The target is a ferritin-like domain-containing protein from a Bacillota bacterium.

Target sequence: MFYNYYQFIHDLQQALQGELEAISYYQALLDLAPARDREDIRHVREDEERHARTLSQLYFDLTGRPPVTFSVEAPELPSYLEGLREAVGDELDASEQYRDLYLSTYNNRIRDKIFAIMSDEQEHATRLTLLYAVNKEPEHRKA

Starting minibinder: MKFEEIARKFMKQAEEIAKRASDSDRSIVIKHQEKNNINRLLLKYLESDDDVSEVIEFIRLLLKL

Folding the sequences together gives this model.
């Protein structure tokens, strides 16, 4: 079901580590977020938590072992606005990495899971772009 | 960079990535890369100091808000 099984497992573990880094990143961003944006940031973080669980279970299903991961400290962000801008880039990069992972397997159940994660990352990028745009507007024009 | 130059660059980039995919996956790859490239363009535009109100409405439409 894989073009290269060991490469797929390696890439899966890298993706999981990236999700753990994203969870920490969005917690730091949530701590900076204005009240009107907090639900969106929390939802994105919760999606990344769900992705991590999906990838961990997939790793275990394929290998019979838990994945090796390293704890991640939340970063210090220079500002909420810059944190949003950087997050958009990270989400777009992640969606491309998941696209490549999707293309590396012929297993339909695995492809369905990865495609859903890939699609979530694109939606996150667009949503964070909206938040970035709204937070650049003068306050009196934000409805 | 002119819009036509940007569009040609995006199309060429998407086609190069799609060559690494099977025939059945090429449409997915092209569509995915084009959507990402549009989002990158929108972000680059938003980093300027221009009025962003029309872009906000466009993004809300993309999110169905």
């Amino acid at each position: 079901m894989f073009y290269n099984y060991y490469q797929f497992i390696h890439d899966l573990q890298q993706a999981l580590q990236g999700e753990l880094e994203a969870i920490s990143y969005y917690q730091a961003l949530l701590d900076l977020a204005p009240a009107r944006d907090r639900e969106d940031i929390r939802h994105v973080r919760e999606d990344e938590e769900r992705h991590a669980r999906t990838l961990s279970q997939l790793y275990f299903d394929l290998t019979g072992r838990p994945p090796v991961t390293f704890s991640v400290e939340a970063p210090e962000l220079p500002s909420y606005l810059e944190g949003l801008r950087e997050a958009v880039g990270d989400e777009l990069d992640a969606s491309e990495q998941y696209r490549d992972l999707y293309l590396s397997t012929y297993n339909n159940r695995i492809r369905d899971k990865i495609f859903a994660i890939m699609s979530d990352e694109q939606e996150h990028a667009t949503r964070l772009t909206l938040l970035y745009a709204v937070n650049k507007e003068p306050e009196h024009r934000k409805a | 960079m002119k819009f036509e130059e940007i569009a040609r660059k995006f199309m060429k980039q998407a086609e190069e990535i799609a060559k690494r995919a099977s025939d059945s996956d090429r449409s997915i790859v092209i569509k995915h890369q084009e959507k990402n490239n549009i989002n990158r363009l929108l972000l680059k535009y938003l980093e300027s100091d221009d009025d962003v109100s029309e872009v906000i409405e466009f993004i809300r439409l993309l999110l169905k808000l």

All structures and outcomes below were computed, and none was tested experimentally.

Round 1 made the binder changes A21→F/L46→N, and predicted affinity fell sharply relative to the starting design. Loop residue A21 had rested against target L103, a contact the phenylalanine did not keep. In helix 2, N46 still met target Y132 and A133 and added a hydrogen bond to the T129 backbone, but binder Q33 and N39 each lost one.

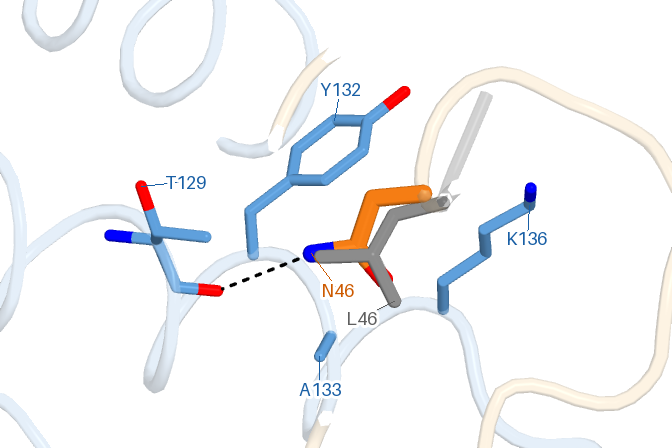
L46→N beside target T129, Y132, A133 and K136, with the old side chain gray, the new one orange and target residues blue. Each close-up shows one of several predicted models, with close polar atoms joined by dashes; a bond that most other predictions lack is treated as absent in the text.

In round 2, L43→W/S53→K/I59→Y was predicted to be very detrimental to binding. No reliable pose emerged. L43 had fitted among target R85, V88 and Y132, where tryptophan may be too bulky.

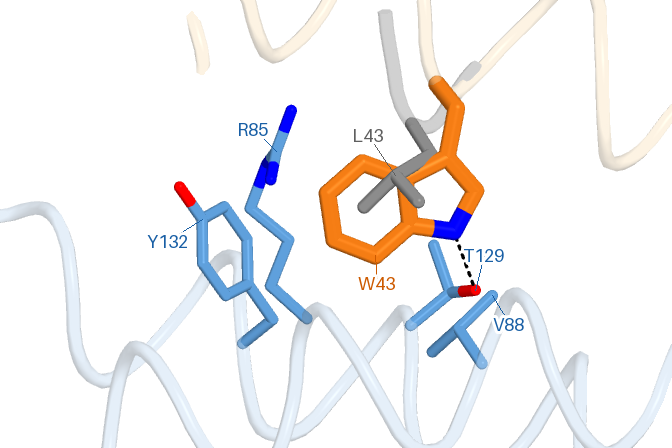
L43→W with target R85, V88, T129 and Y132.

With I59→Y/L63→N in round 3, modelled binding was about as strong as before. Both helix 3 positions lost their packing around target L130, while binder L42 gained contact with target T129. This patch seemed dispensable, but the changes were not kept.

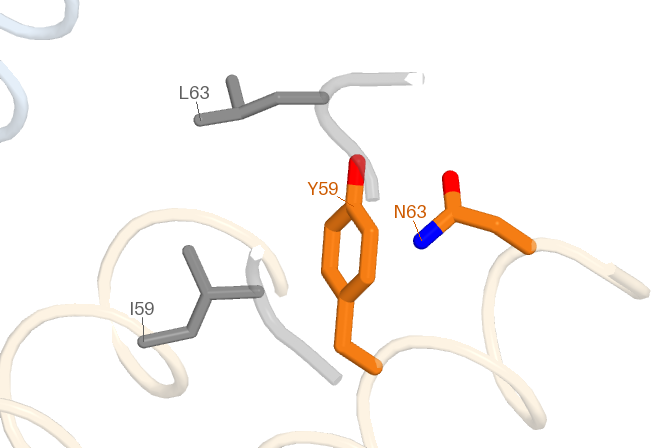
L63→N and I59→Y, with the old binder laid onto the new pose and no target residue near enough to draw.

Round 4's D25→K/I56→V/I59→E variant had lower predicted affinity. D25's salt bridge to target R111 disappeared, as expected from a charge reversal. Positions 56 and 59 also lost their hold on the target's T129–E137 stretch, and the pose shifted.

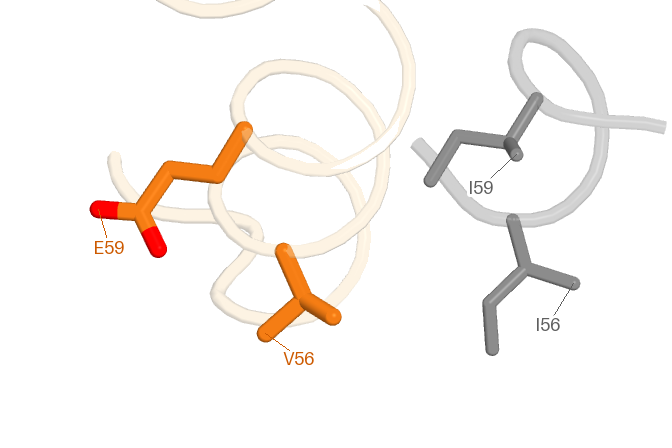
I56→V and I59→E, with the old binder laid onto the new pose and no target residue near enough to draw.

Applied in round 5, H32→L/R40→Y was predicted to harm binding greatly. In helix 2, L32 touched target M118 but lacked the histidine's hydrogen bonds to S95 and R99. Y40 replaced salt bridges to target D93 and E96 with a hydrogen bond to D93, probably a poor trade beside two acids.

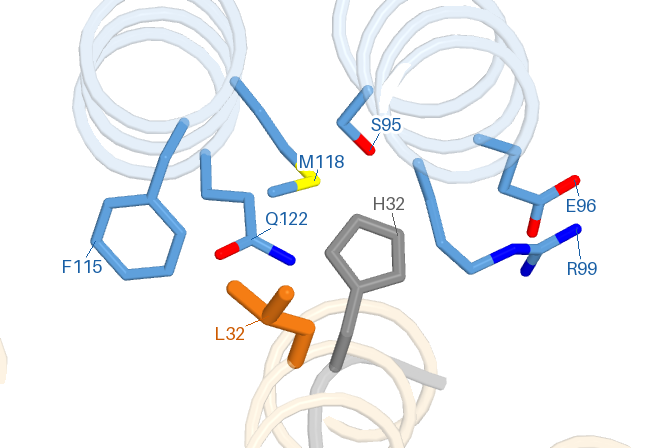
H32→L with target S95, E96, R99, F115, M118 and Q122.

In round 6's R40→W/L62→V variant, modelled binding was weaker. W40 lay against target G89 and L92 and hydrogen-bonded to E96, but the salt bridges were again gone. L62 had only grazed target T126, so the lost charge was the likelier cause.

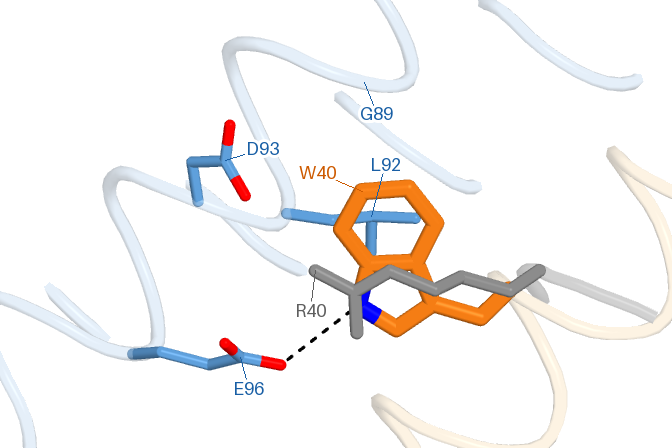
R40→W with target G89, L92, D93 and E96.

Predicted affinity decreased with round 7's E47→L/V52→I/I59→F. L47 still touched target R85 and Y132 but gave up the salt bridge to R85 and a backbone hydrogen bond to K136. I52 stayed against target E137, and F59 added contact with target T126, evidently without compensating.

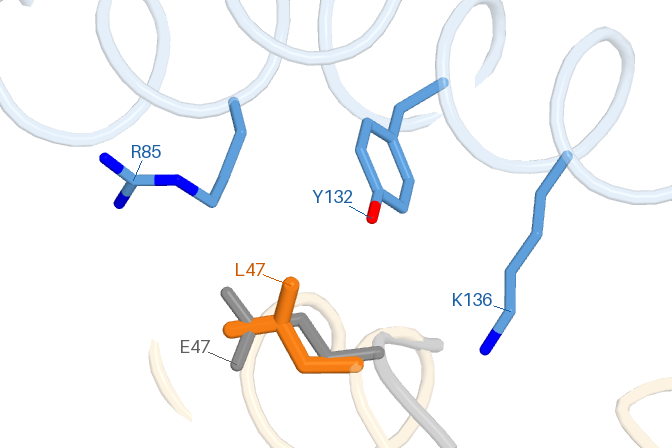
E47→L with target R85, Y132 and K136.

Round 8's L43→I/L46→A was predicted to benefit binding. I43 kept the leucine's partners and also reached target T129, while the smaller A46 retained target Y132 and released A133. Together they may have seated helix 2 more snugly. This became the best design so far.

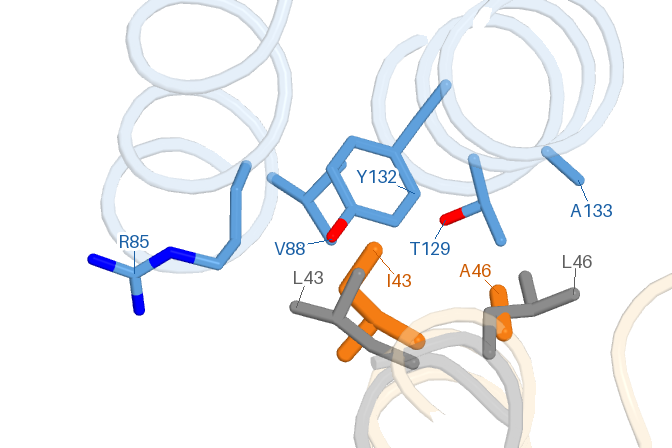
L43→I and L46→A with target R85, V88, T129, Y132 and A133.

With I28→K/H32→V/V52→K in round 9, the modelled interaction was stronger than in the best design so far. V32 traded the histidine's polar contacts with target S95 for packing against F115, M118 and Q122, a largely hydrophobic patch that plausibly suits valine. K28 stayed on target F115, and loop residue K52 gained contact with target K136 and a backbone hydrogen bond to E137. Binder Q33 also bonded to target E96 again. All three changes were carried forward.

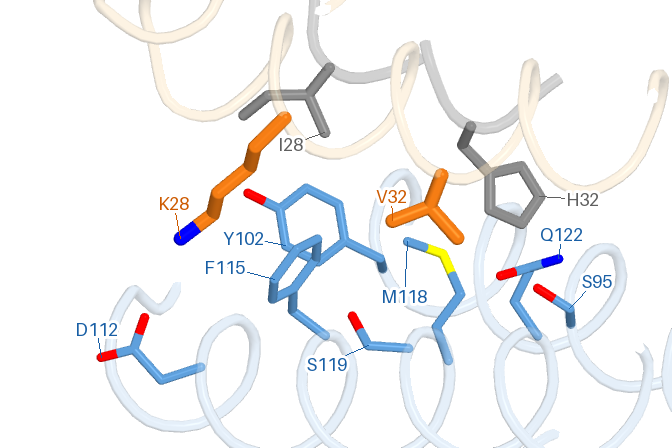
H32→V and I28→K with target S95, Y102, D112, F115, M118, S119 and Q122.

The D25→E/N39→V variant of round 10 dropped steeply in predicted affinity. Midway along helix 2, N39 had hydrogen-bonded to target T126 and T129. Valine could pack there but could not make those bonds, which may explain why the pose shifted despite a new hydrogen bond from E25 to target Y102.

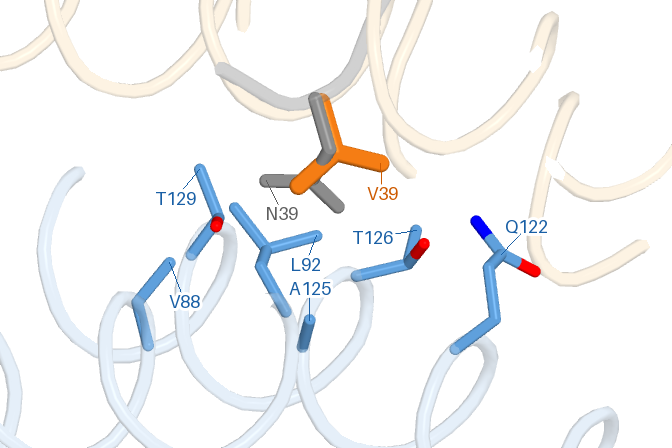
N39→V with target V88, L92, Q122, A125, T126 and T129.

In round 11, D25→E/E47→D was predicted to be roughly neutral and was not kept. The shorter D47 preserved the salt bridge to target R85 and hydrogen-bonded to Y132, while E25 sat near the like-charged target D112. That D25→E was tolerated here pointed to N39→V as the previous round's problem.

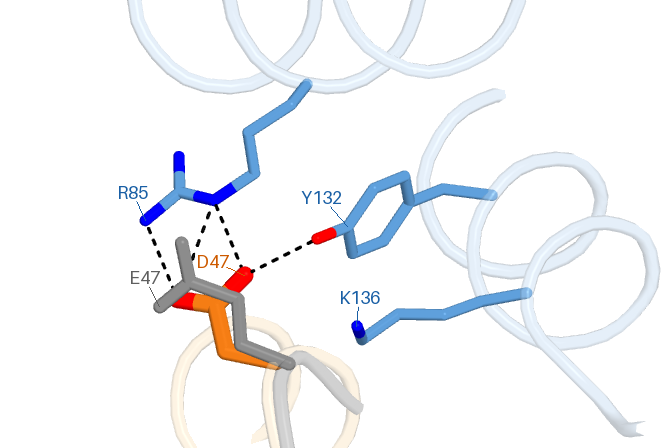
E47→D with target R85, Y132 and K136.

Round 12's Q33→K/E47→D gave weaker modelled binding. D47 behaved as before, so suspicion fell on K33. The glutamine had hydrogen-bonded to both target E96 and R99, whereas lysine lost those bonds and put a positive charge beside R99.

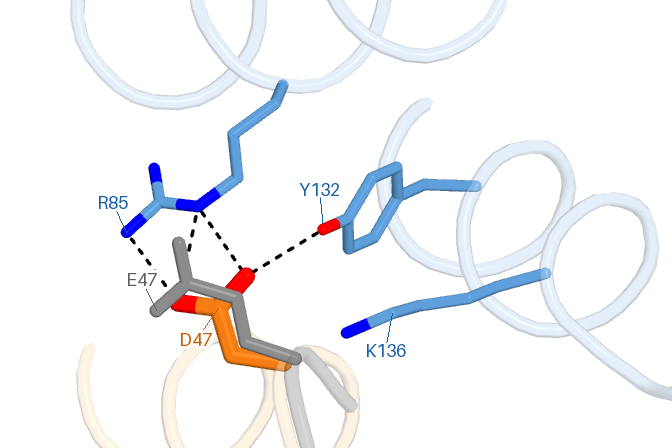
E47→D with target R85, Y132 and K136.

For V32→S/I43→L/A46→R in round 13, predicted affinity decreased greatly. The binder found no dependable placement. Serine offered less nonpolar surface to target F115 and M118, and arginine may have crowded target Y132, but the effects could not be separated.

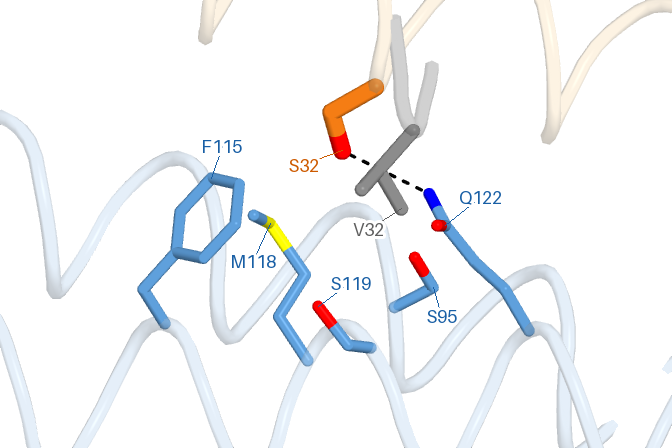
V32→S with target S95, F115, M118, S119 and Q122.

Round 14's I43→E/L63→R was predicted to be highly unfavorable for binding. The pose was again uncertain. Both changes put charges at packing sites: 43 against target V88 and Y132, and 63 against target L130 and the positive R127.

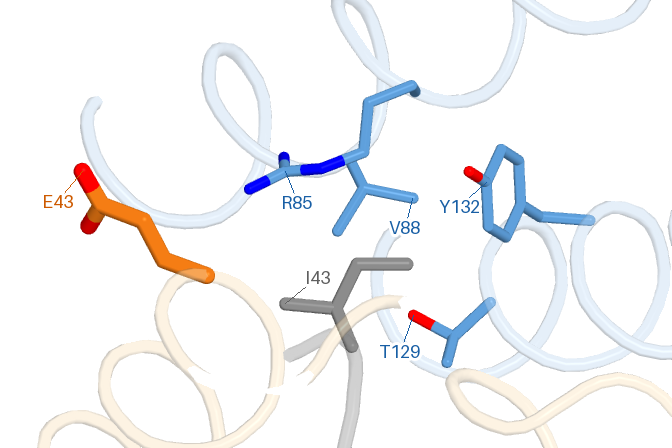
I43→E with target R85, V88, T129 and Y132, the variant laid onto the earlier design's pose.

With K28→Y/I43→F in round 15, the modelled interaction was far weaker. Y28 spread over target Y102, F115 and M118, and F43 kept the isoleucine's partners. However, binder V29, V32 and N39 each lost some packing, so the rings may have displaced their neighbors.

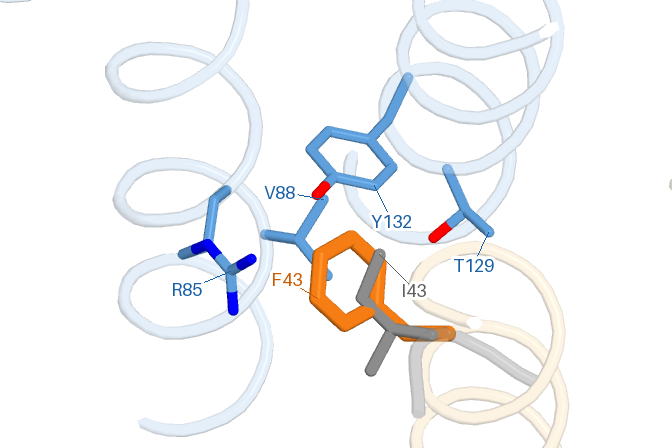
I43→F with target R85, V88, T129 and Y132.

Round 16's N37→A/S53→N variant showed a large fall in predicted affinity. Both original residues had only brushed the target, and N53 gained a hydrogen bond to target H140. Binder Q33 and N39 each lost a hydrogen bond, but the changed residues' own contacts did not explain the drop.

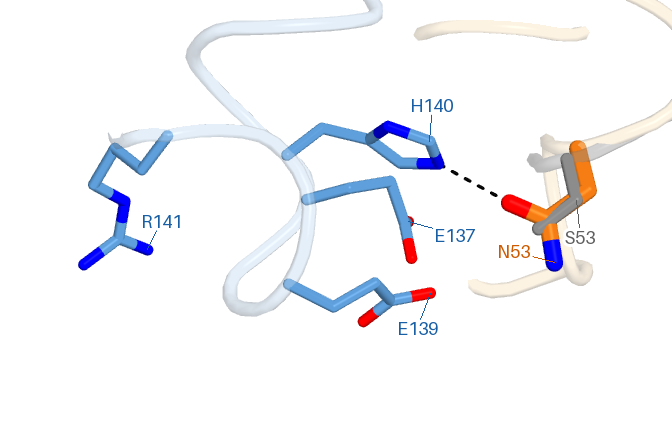
S53→N with target E137, E139, H140 and R141.

Applied in round 17, D51→S/R60→K was predicted to help binding. Loop residue 51 lost a salt bridge to target R141 but also its like-charge clash with E137, while K60 lay on target L130 as the arginine had. Binder A46 and S48 gained backbone hydrogen bonds to target K136, perhaps because the loop settled better. Both changes were kept.

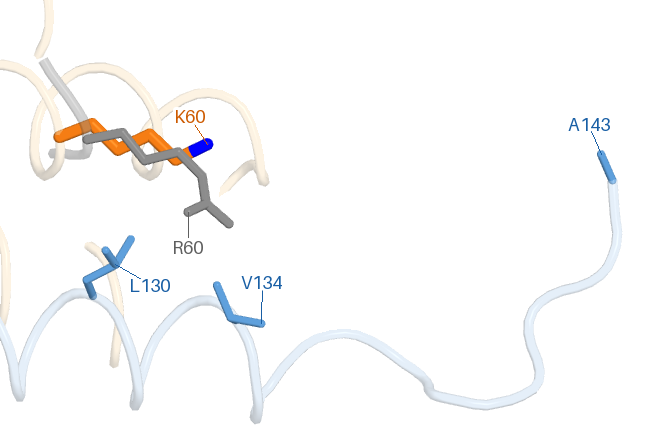
R60→K with target L130, V134 and A143.

In round 18's V29→A/N39→L/E47→V variant, modelled binding was much weaker than in the best design so far. No trustworthy pose was found. The changes shrank the side chain facing target Y102, F115 and M118, and removed the groups that bonded to target T126, T129 and R85.

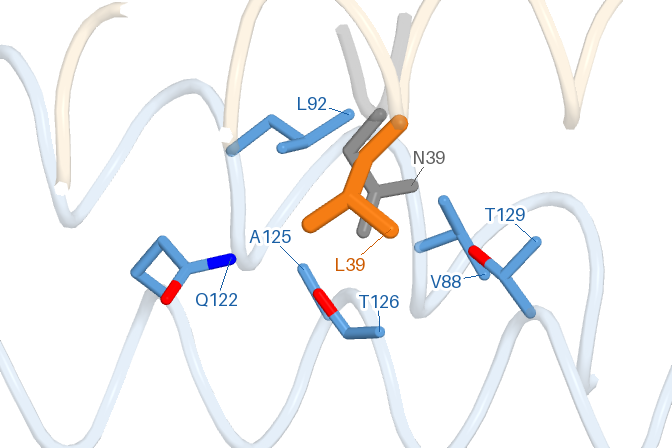
N39→L with target V88, L92, Q122, A125, T126 and T129, the variant laid onto the earlier design's pose.

The best design overall came from round 17 and combined I28→K/H32→V/L43→I/L46→A/D51→S/V52→K/R60→K. It had a confidently modelled interface and was predicted to bind far better than the start.

Final minibinder: MKFEEIARKFMKQAEEIAKRASDSDRSKVIKVQEKNNINRLLIKYAESDDSKSEVIEFIKLLLKL

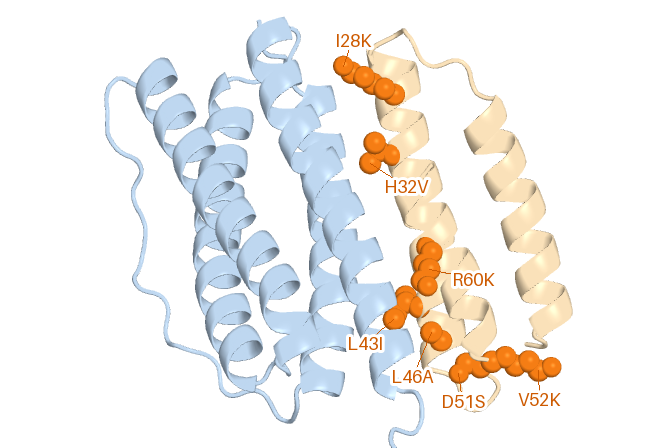
The final complex, with the target pale blue, the binder pale orange and side chains that differ from the start as orange spheres.

The predictions favor an interface carried by helix 2, with compact hydrophobic side chains flanking a polar center. Binder V29 and V32 cover the target's F115/M118 patch, I43 fits among target R85, V88, T129 and Y132, and A46 rests on Y132. Between them, the favored binder residues are Q33 for target E96 and R99, N36 for target L92 and S95, N39 for target T126 and T129, and R40 for target D93 and E96. Position 47 appears to need an acid, either E or D, opposite target R85. Helix 3 adds packing around target L130 through I56, I59, K60 and L63, though it seemed less essential.

The predictions argue against aromatic or acidic residues at 43, hydrophobic replacements at 39 or 47, aromatics at 40 and lysine at 33. Every round combined changes, so these preferences for single positions remain inferences.